# Designing a minibinder for a MIP18 family-like protein

The target is a MIP18 family-like domain-containing protein from the Terrabacteria group, possibly just one domain of it. Its binding site is mostly loops, mixing exposed nonpolar side chains with acidic ones.

Target sequence: MTLAPPEIDLEAVRTAAGSVPDPEIRRTLAELDLLDEVETDGEGEVVVRYHLTSPLCPSPFAIDIGREVRRRVEQLPGVRRCRVDIRDHFIAADISGQVNESPVGDAPSWL

Starting binder, 86 residues: SYFDSLPKDYQPAYILYKMMKRVVIRILNEPDEEGAEAENDEDVVFSDEIQELIDDIIEYARENGASEYAKAFIKFARRLKRKKNQ

Here is the predicted structure of the unmutated complex.
């Protein structure tokens, strides 16, 4: 990291985010077609937008998924911070806020 | 909203979630269909088995004031089935 930061590869971002499994349906976010958009400001910030299989997904599962999306994407070259924008959940803003404002921590126990 | 007023582990929202999860799993486990060409998500037709589960979701959601969430789920379920068959 001694030179200009690498350009962010949005296809790699999409692949990393899409590899995160749903904790109860043995399929990934990509396999369930849950990813909506990935965006970058070109300066190290990435936003991953996705929805869940149900608007009633229990918040602990939704938070764990979001934190794991951030963890995998933040390991990619050039990414300093990943935020999630969770859609189609009855408390979507609250869950996105919790995911984005706390440290990503360790991987969830169900991984 | 309705679910904001319920206890944290309230039974109706969790029951609906479990019913929705069953539908997703059943869609993913269906054999791919030949000749079933929905051009739009709205034209997707579920098998009789899945339609019964969806009807149960619609009825239970209505009884519990959650019809908007059932409608949102059904839109997703149609898209999932259509994309799975592509």
């Amino acid at each position: 990291m001694t030179l200009a930061p690498p350009e962010i590869d949005l296809e790699a971002v999409r692949t990393a985010a899409g590899s995160v499994p749903d904790p109860e349906i043995r399929r990934t976010l990509a396999e369930l077609d849950l990813l909506d958009e990935v965006e970058t400001d070109g300066e190290g910030e990435v936003v991953v937008r996705y929805h869940l299989t149900s608007p009633l997904c229990p918040s602990p599962f939704a938070i764990d998924i979001g934190r794991e999306v951030r963890r995998r994407v933040e390991q990619l070259p050039g990414v300093r911070r990943c935020r999630v924008d969770i859609r189609d959940h009855f408390i979507a803003a609250d869950i996105s806020g919790q995911v984005n404002e706390s440290p990503v921590g360790d991987a969830p126990s169900w991984l | 909203s309705y679910f904001d007023s319920l206890p944290k582990d309230y039974q109706p929202a969790y029951i609906l979630y479990k019913m929705m999860k069953r539908v997703v799993i059943r869609i993913l486990n269906e054999p791919d269909e030949e000749g079933a060409e929905a051009e739009n998500d709205e034209d997707v037709v579920f098998s009789d088995e899945i339609q019964e589960l969806i009807d149960d979701i619609i009825e239970y959601a209505r009884e519990n004031g959650a019809s908007e969430y059932a409608k949102a789920f059904i839109k997703f379920a149609r898209r999932l089935k259509r994309k799975k068959n592509q």

The binder's first and third helices face the target's Thr53–Pro58 loop and a neighbouring surface that includes Glu24, Ile25, Leu32 and Asp33. All structures and binding effects here are predictions, not measurements, and may be mistaken.

## Trial 1: F3Y and L28F

Problem: What happens when the binder's loop residue Phe3 becomes tyrosine and Leu28, in helix 1, becomes phenylalanine?

Solution: Predicted binding is about the same, so the start remains the working design. Tyr3 reaches target Pro58, and Phe28 adds target Arg27 to the existing Leu32 contact. Binder Tyr2 also joins the interface while Tyr14 leaves it, with no net benefit.

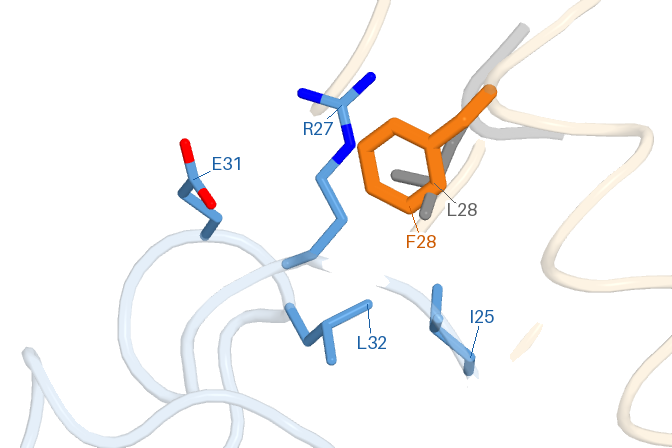
L28F near target Ile25, Arg27, Glu31 and Leu32, with the old side chain gray, the new one orange and target residues blue. Throughout, dashed lines are the polar contacts of just the one model drawn; only those that persist from model to model count as bonds in the text.

## Trial 2: Y14D and K83D

Problem: How does the binder fare with aspartates at position 14 in helix 1 and position 83 in helix 3?

Solution: It falls far behind in the prediction, with no reliable placement on the target, and both mutations are dropped. Tyr14 had rested against target Pro58, and Lys83 had formed a salt bridge with target Asp33. Lost packing, repulsion between like charges or both could be responsible.

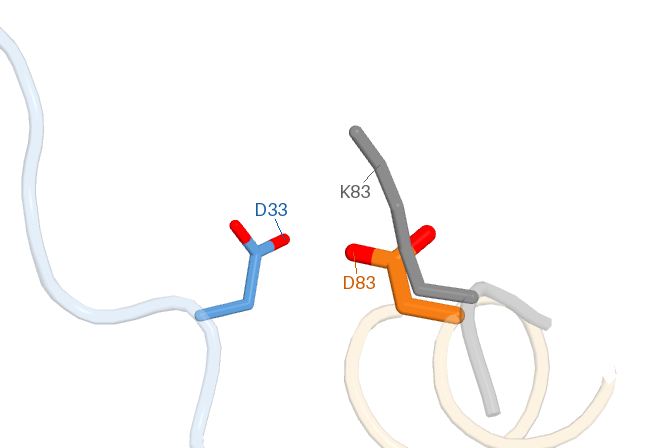
K83D beside target Asp33.

## Trial 3: M20G

Problem: What follows from replacing Met20, in the binder's helix 1, with glycine?

Solution: Predicted binding is much weaker, and Met20 stays. It lies against target Ser54 and Leu56, whereas the variant yields no trustworthy complex. Glycine probably leaves a gap and may also loosen the helix.

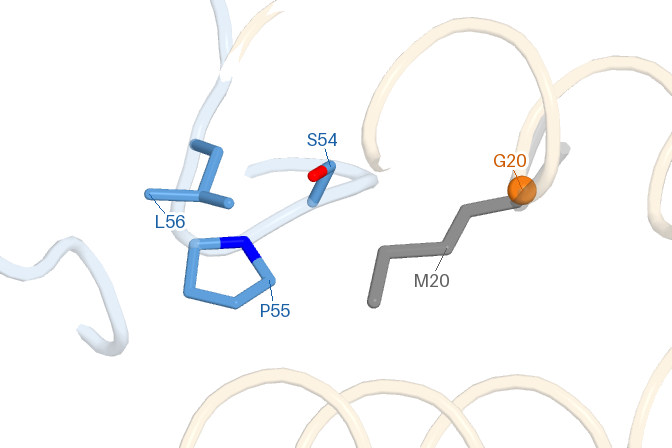
M20G beside target Ser54, Pro55 and Leu56.

## Trial 4: Y17W

Problem: How does tryptophan compare with Tyr17 in the binder's helix 1?

Solution: The two come out about level in silico, and tyrosine is retained. Tryptophan keeps contact with target Glu24, Leu56, Cys57 and Pro58 and adds Phe61, but loses Ser54 and the hydrogen bond to Glu24. The larger ring may make up for those losses.

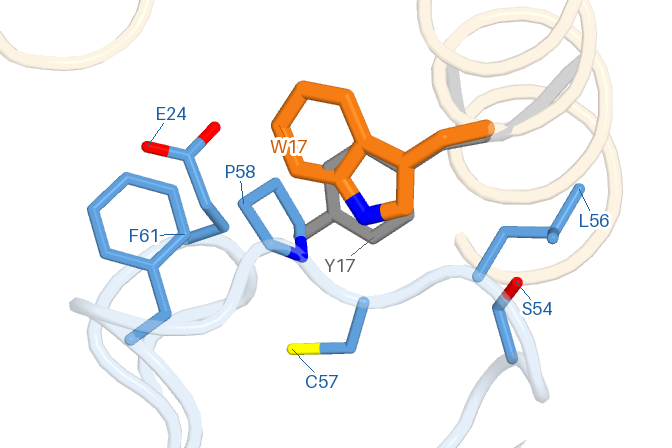
Y17W among target Glu24, Ser54, Leu56, Cys57, Pro58 and Phe61.

## Trial 5: M20F

Problem: What does phenylalanine do in place of binder Met20?

Solution: The variant underperforms badly in silico and is discarded. No dependable bound arrangement emerges. Together with the glycine result, this suggests that the space by target Ser54 and Leu56 needs filling, and that flexible methionine fits where a rigid ring does not.

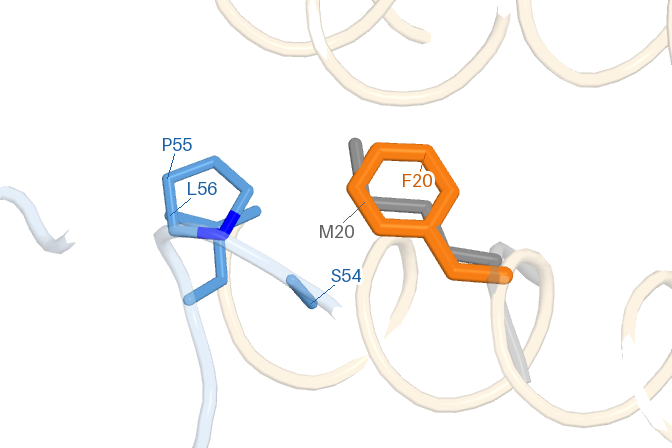
M20F beside target Ser54, Pro55 and Leu56.

## Trial 6: F76Y

Problem: What is the effect of adding a hydroxyl to Phe76 in the binder's helix 3?

Solution: Predicted binding is much stronger, and this becomes the working design. The ring still sits against target Leu34 and Thr53, but the side chain now also touches His51 and hydrogen-bonds to the backbone of Leu32. Adding a polar anchor without sacrificing packing likely explains the gain.

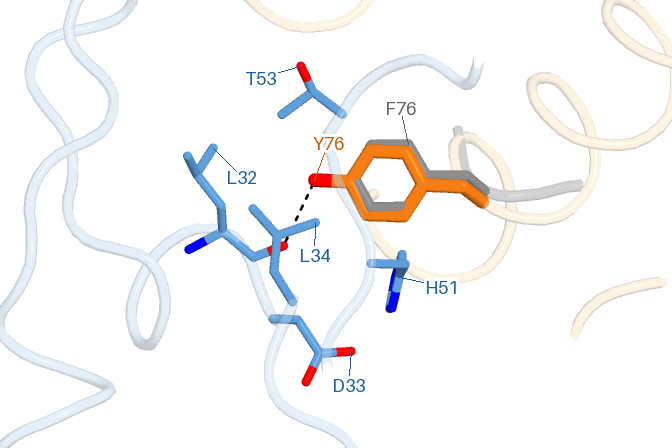
F76Y among target Leu32, Asp33, Leu34, His51 and Thr53.

## Trial 7: D55N

Problem: Does it matter whether the binder has aspartate or asparagine at position 55, in helix 2?

Solution: The prediction hardly moves, and Asp55 stays. Neither side chain makes lasting contact with the target, which is probably why the charge matters so little.

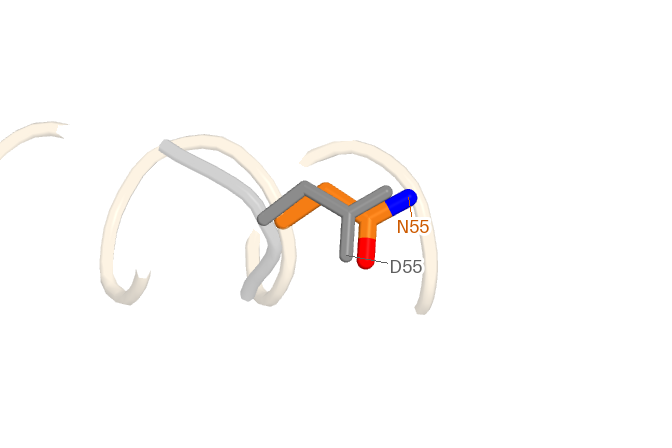
D55N, with no target residue near enough to draw.

## Trial 8: F3Y and Y76F

Problem: What if binder Phe3 becomes tyrosine while Tyr76 returns to phenylalanine?

Solution: The pair comes out behind in the prediction and is set aside. Position 3, which touches target Pro58 and Pro60 in the working design, swaps Pro60 for Phe61. Position 76 loses target His51 and the hydrogen bond to Leu32. Given trial 6, the missing hydroxyl is the likelier cause.

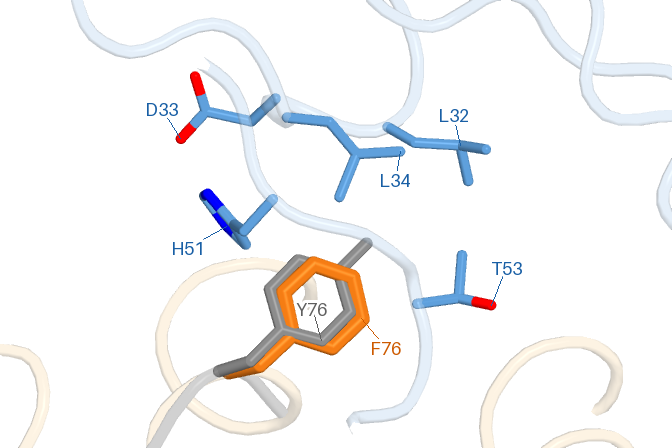
Y76F among target Leu32, Asp33, Leu34, His51 and Thr53.

## Trial 9: R79Y

Problem: How does tyrosine serve in place of Arg79 in the binder's helix 3?

Solution: Predicted binding is weaker, so arginine remains. Its hydrogen bond to target His51 gives way to packing and a hydrogen bond with target Asp33. A positive charge may suit this acidic neighbourhood better than a neutral ring.

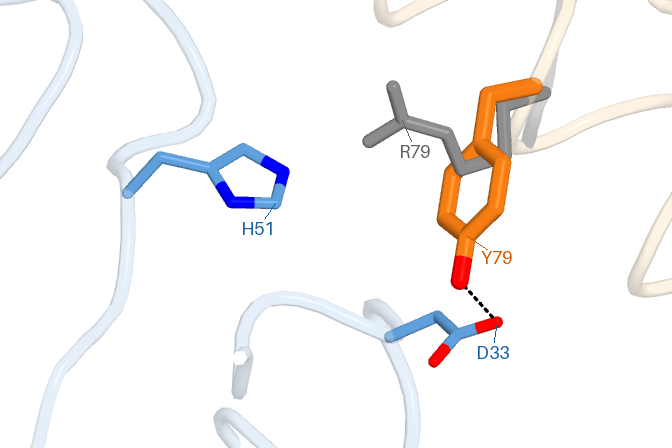
R79Y near target Asp33 and His51.

## Trial 10: A72K

Problem: What comes of lengthening Ala72, in the binder's helix 3, to lysine?

Solution: The variant outperforms the working design in silico and replaces it. Alanine only grazed target Pro55, while lysine extends to target Asp88. The added reach and complementary charge plausibly account for the improvement.

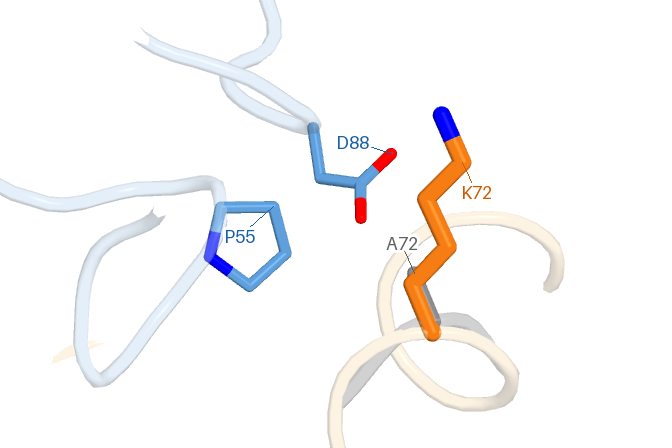
A72K near target Pro55 and Asp88.

## Trial 11: A13K and K21R

Problem: What happens in the binder's helix 1 when Ala13 becomes lysine and Lys21 becomes arginine?

Solution: The pair comes out ahead in the prediction, and both are carried forward. Where alanine merely brushed target Leu56, Lys13 lies against Leu56 and Phe90, presumably using its hydrocarbon stem. Arg21 preserves the target Ile25 contact and Glu24 salt bridge. The new contacts belong to Lys13, but neither mutation is tested alone, so credit cannot be assigned.

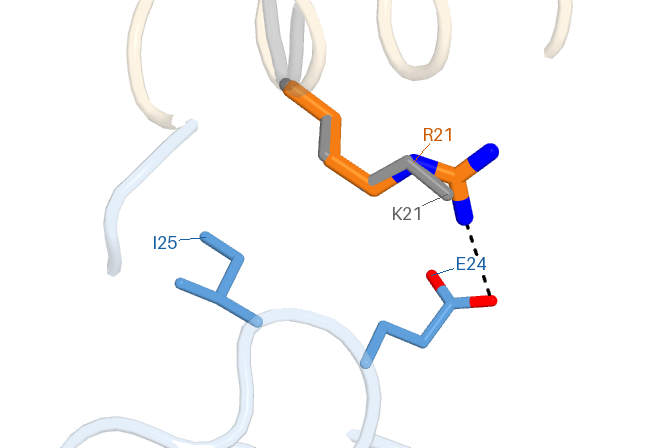
K21R beside target Glu24 and Ile25.

## Trial 12: L16R

Problem: How does the binder respond to arginine at Leu16 in helix 1?

Solution: Predicted binding is far weaker, and leucine is kept. Arginine scarcely meets target Leu56, which leucine had covered. Binder Tyr69 also loses target Leu56, and binder Leu28 loses target Leu32, although Lys83 gains a salt bridge to target Asp33. A long, charged side chain seems to disturb this close nonpolar fit.

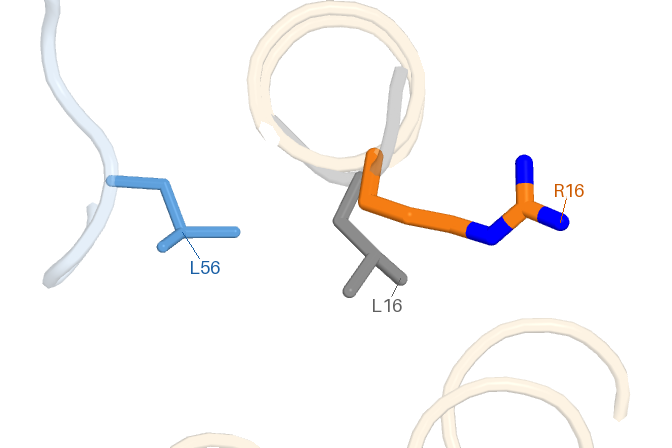
L16R beside target Leu56.

## Trial 13: M20K and F73L

Problem: What results from lysine at binder Met20, combined with leucine at Phe73 in helix 3?

Solution: The design drops far behind in silico, lacks a credible docked position and is abandoned. Met20 had contacted target Ser54 and Leu56, while Phe73 only skimmed Thr53 and Pro55. Burying a charge at the sensitive position 20 is a reasonable suspect, but F73L may contribute.

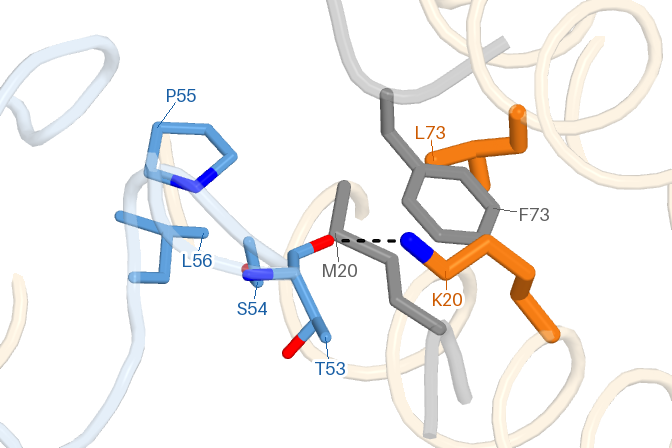
M20K and F73L near target Thr53, Ser54, Pro55 and Leu56.

## Trial 14: L16F and R21K

Problem: How does the binder do with phenylalanine at Leu16 and with Arg21 returned to lysine?

Solution: It underperforms by a wide margin in silico, and neither mutation is kept. The contacts do not explain this: Phe16 still meets target Leu56, Lys21 keeps target Glu24 and Ile25, and binder Lys18 even adds a salt bridge to Glu24. An awkward ring, the loss of arginine or both could matter.

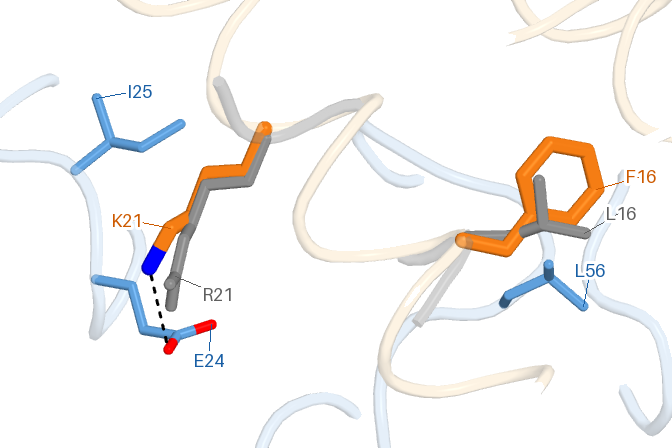
R21K and L16F near target Glu24, Ile25 and Leu56.

## Trial 15: Y17L

Problem: What changes when leucine stands in for binder Tyr17?

Solution: Predicted binding weakens sharply, so tyrosine stays. Leucine holds target Leu56 and Pro58 but gives up Ser54, Cys57 and the Glu24 hydrogen bond, and binder Tyr14 loses target Pro58. Since tryptophan also lacks that bond yet is tolerated, broad aromatic coverage appears to be the main need.

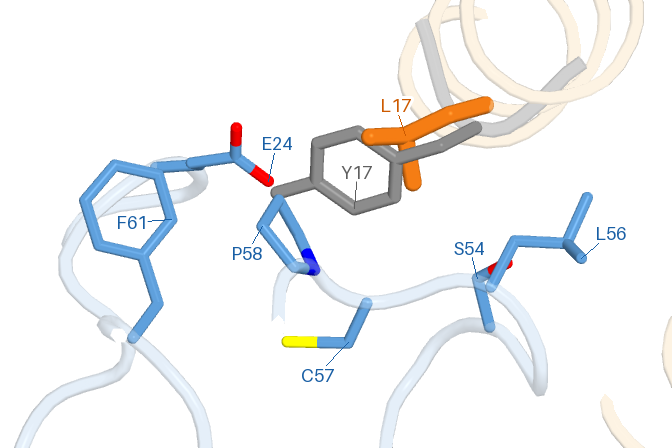
Y17L among target Glu24, Ser54, Leu56, Cys57, Pro58 and Phe61.

## Trial 16: L28K

Problem: What does lysine do at Leu28 in the binder's helix 1?

Solution: It comes out behind in the prediction and is not adopted. Leucine rests against target Arg27 and Leu32, while lysine makes no consistent contact. It may be too polar for Leu32 and repelled by Arg27.

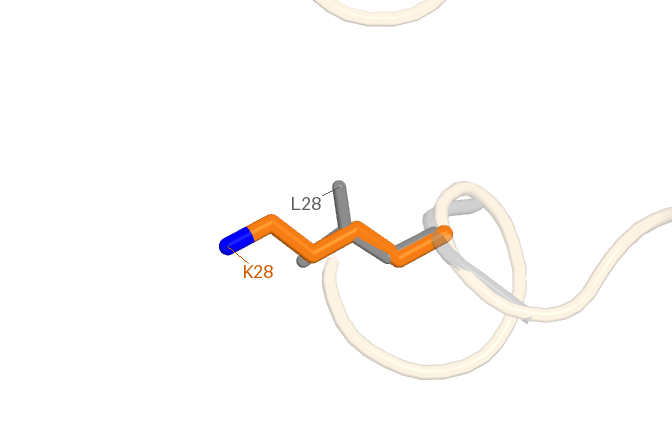
L28K with the old binder overlaid on the new pose, and no target residue near enough to draw.

## Trial 17: Y69R

Problem: How does arginine compare with Tyr69 in the binder's helix 3?

Solution: Predicted binding is much weaker, and tyrosine is retained. Both touch target Pro55, Leu56 and Phe90, so the contacts alone give no explanation. An aromatic ring probably suits this nonpolar cluster better than a charged group.

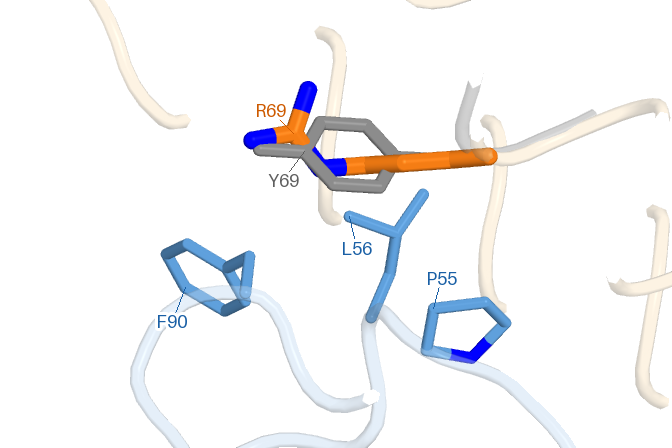
Y69R beside target Pro55, Leu56 and Phe90.

## The final design: A13K, K21R, A72K and F76Y

The best design is the one from trial 11. It far outperforms the start in silico, and its interface is predicted with confidence.

Final sequence: SYFDSLPKDYQPKYILYKMMRRVVIRILNEPDEEGAEAENDEDVVFSDEIQELIDDIIEYARENGASEYAKKFIKYARRLKRKKNQ

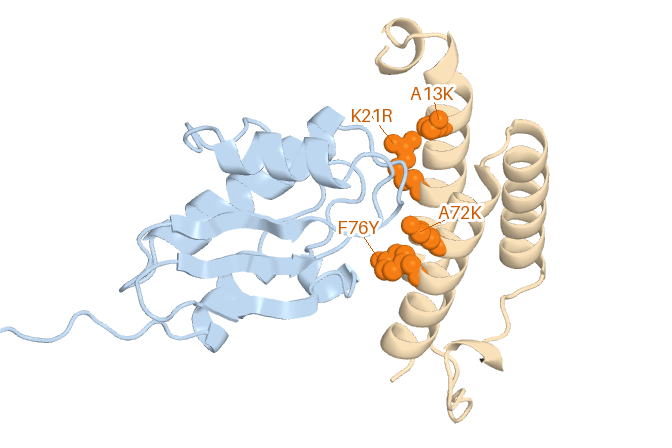
The whole final complex, with the target pale blue, the binder pale orange and the side chains that differ from the start as orange spheres.

## What this target wants from a binder

The predictions favor a close, largely nonpolar fit around target Leu56 and its loop. On the binder, that means leucine at 16, methionine at 20, a large aromatic at 17 and tyrosine at 69. Tyrosine at 76 gives the largest gain, combining ring packing with a hydrogen bond to the target's Leu32 backbone, while a nonpolar residue at 28 covers the Leu32 side chain.

Positive charges are favored opposite the target's acids: in the final model, binder Arg21 pairs with Glu24, Lys72 with Asp88, and Arg79 with Asp33. Binder Lys13, introduced together with Arg21, extends the packing to target Phe90.

The predictions argue against charged residues at binder positions 16, 28 and 69, glycine or phenylalanine at 20, leucine at 17 and tyrosine at 79. They also disfavor the tested combinations Y14D with K83D, M20K with F73L, and L16F with R21K.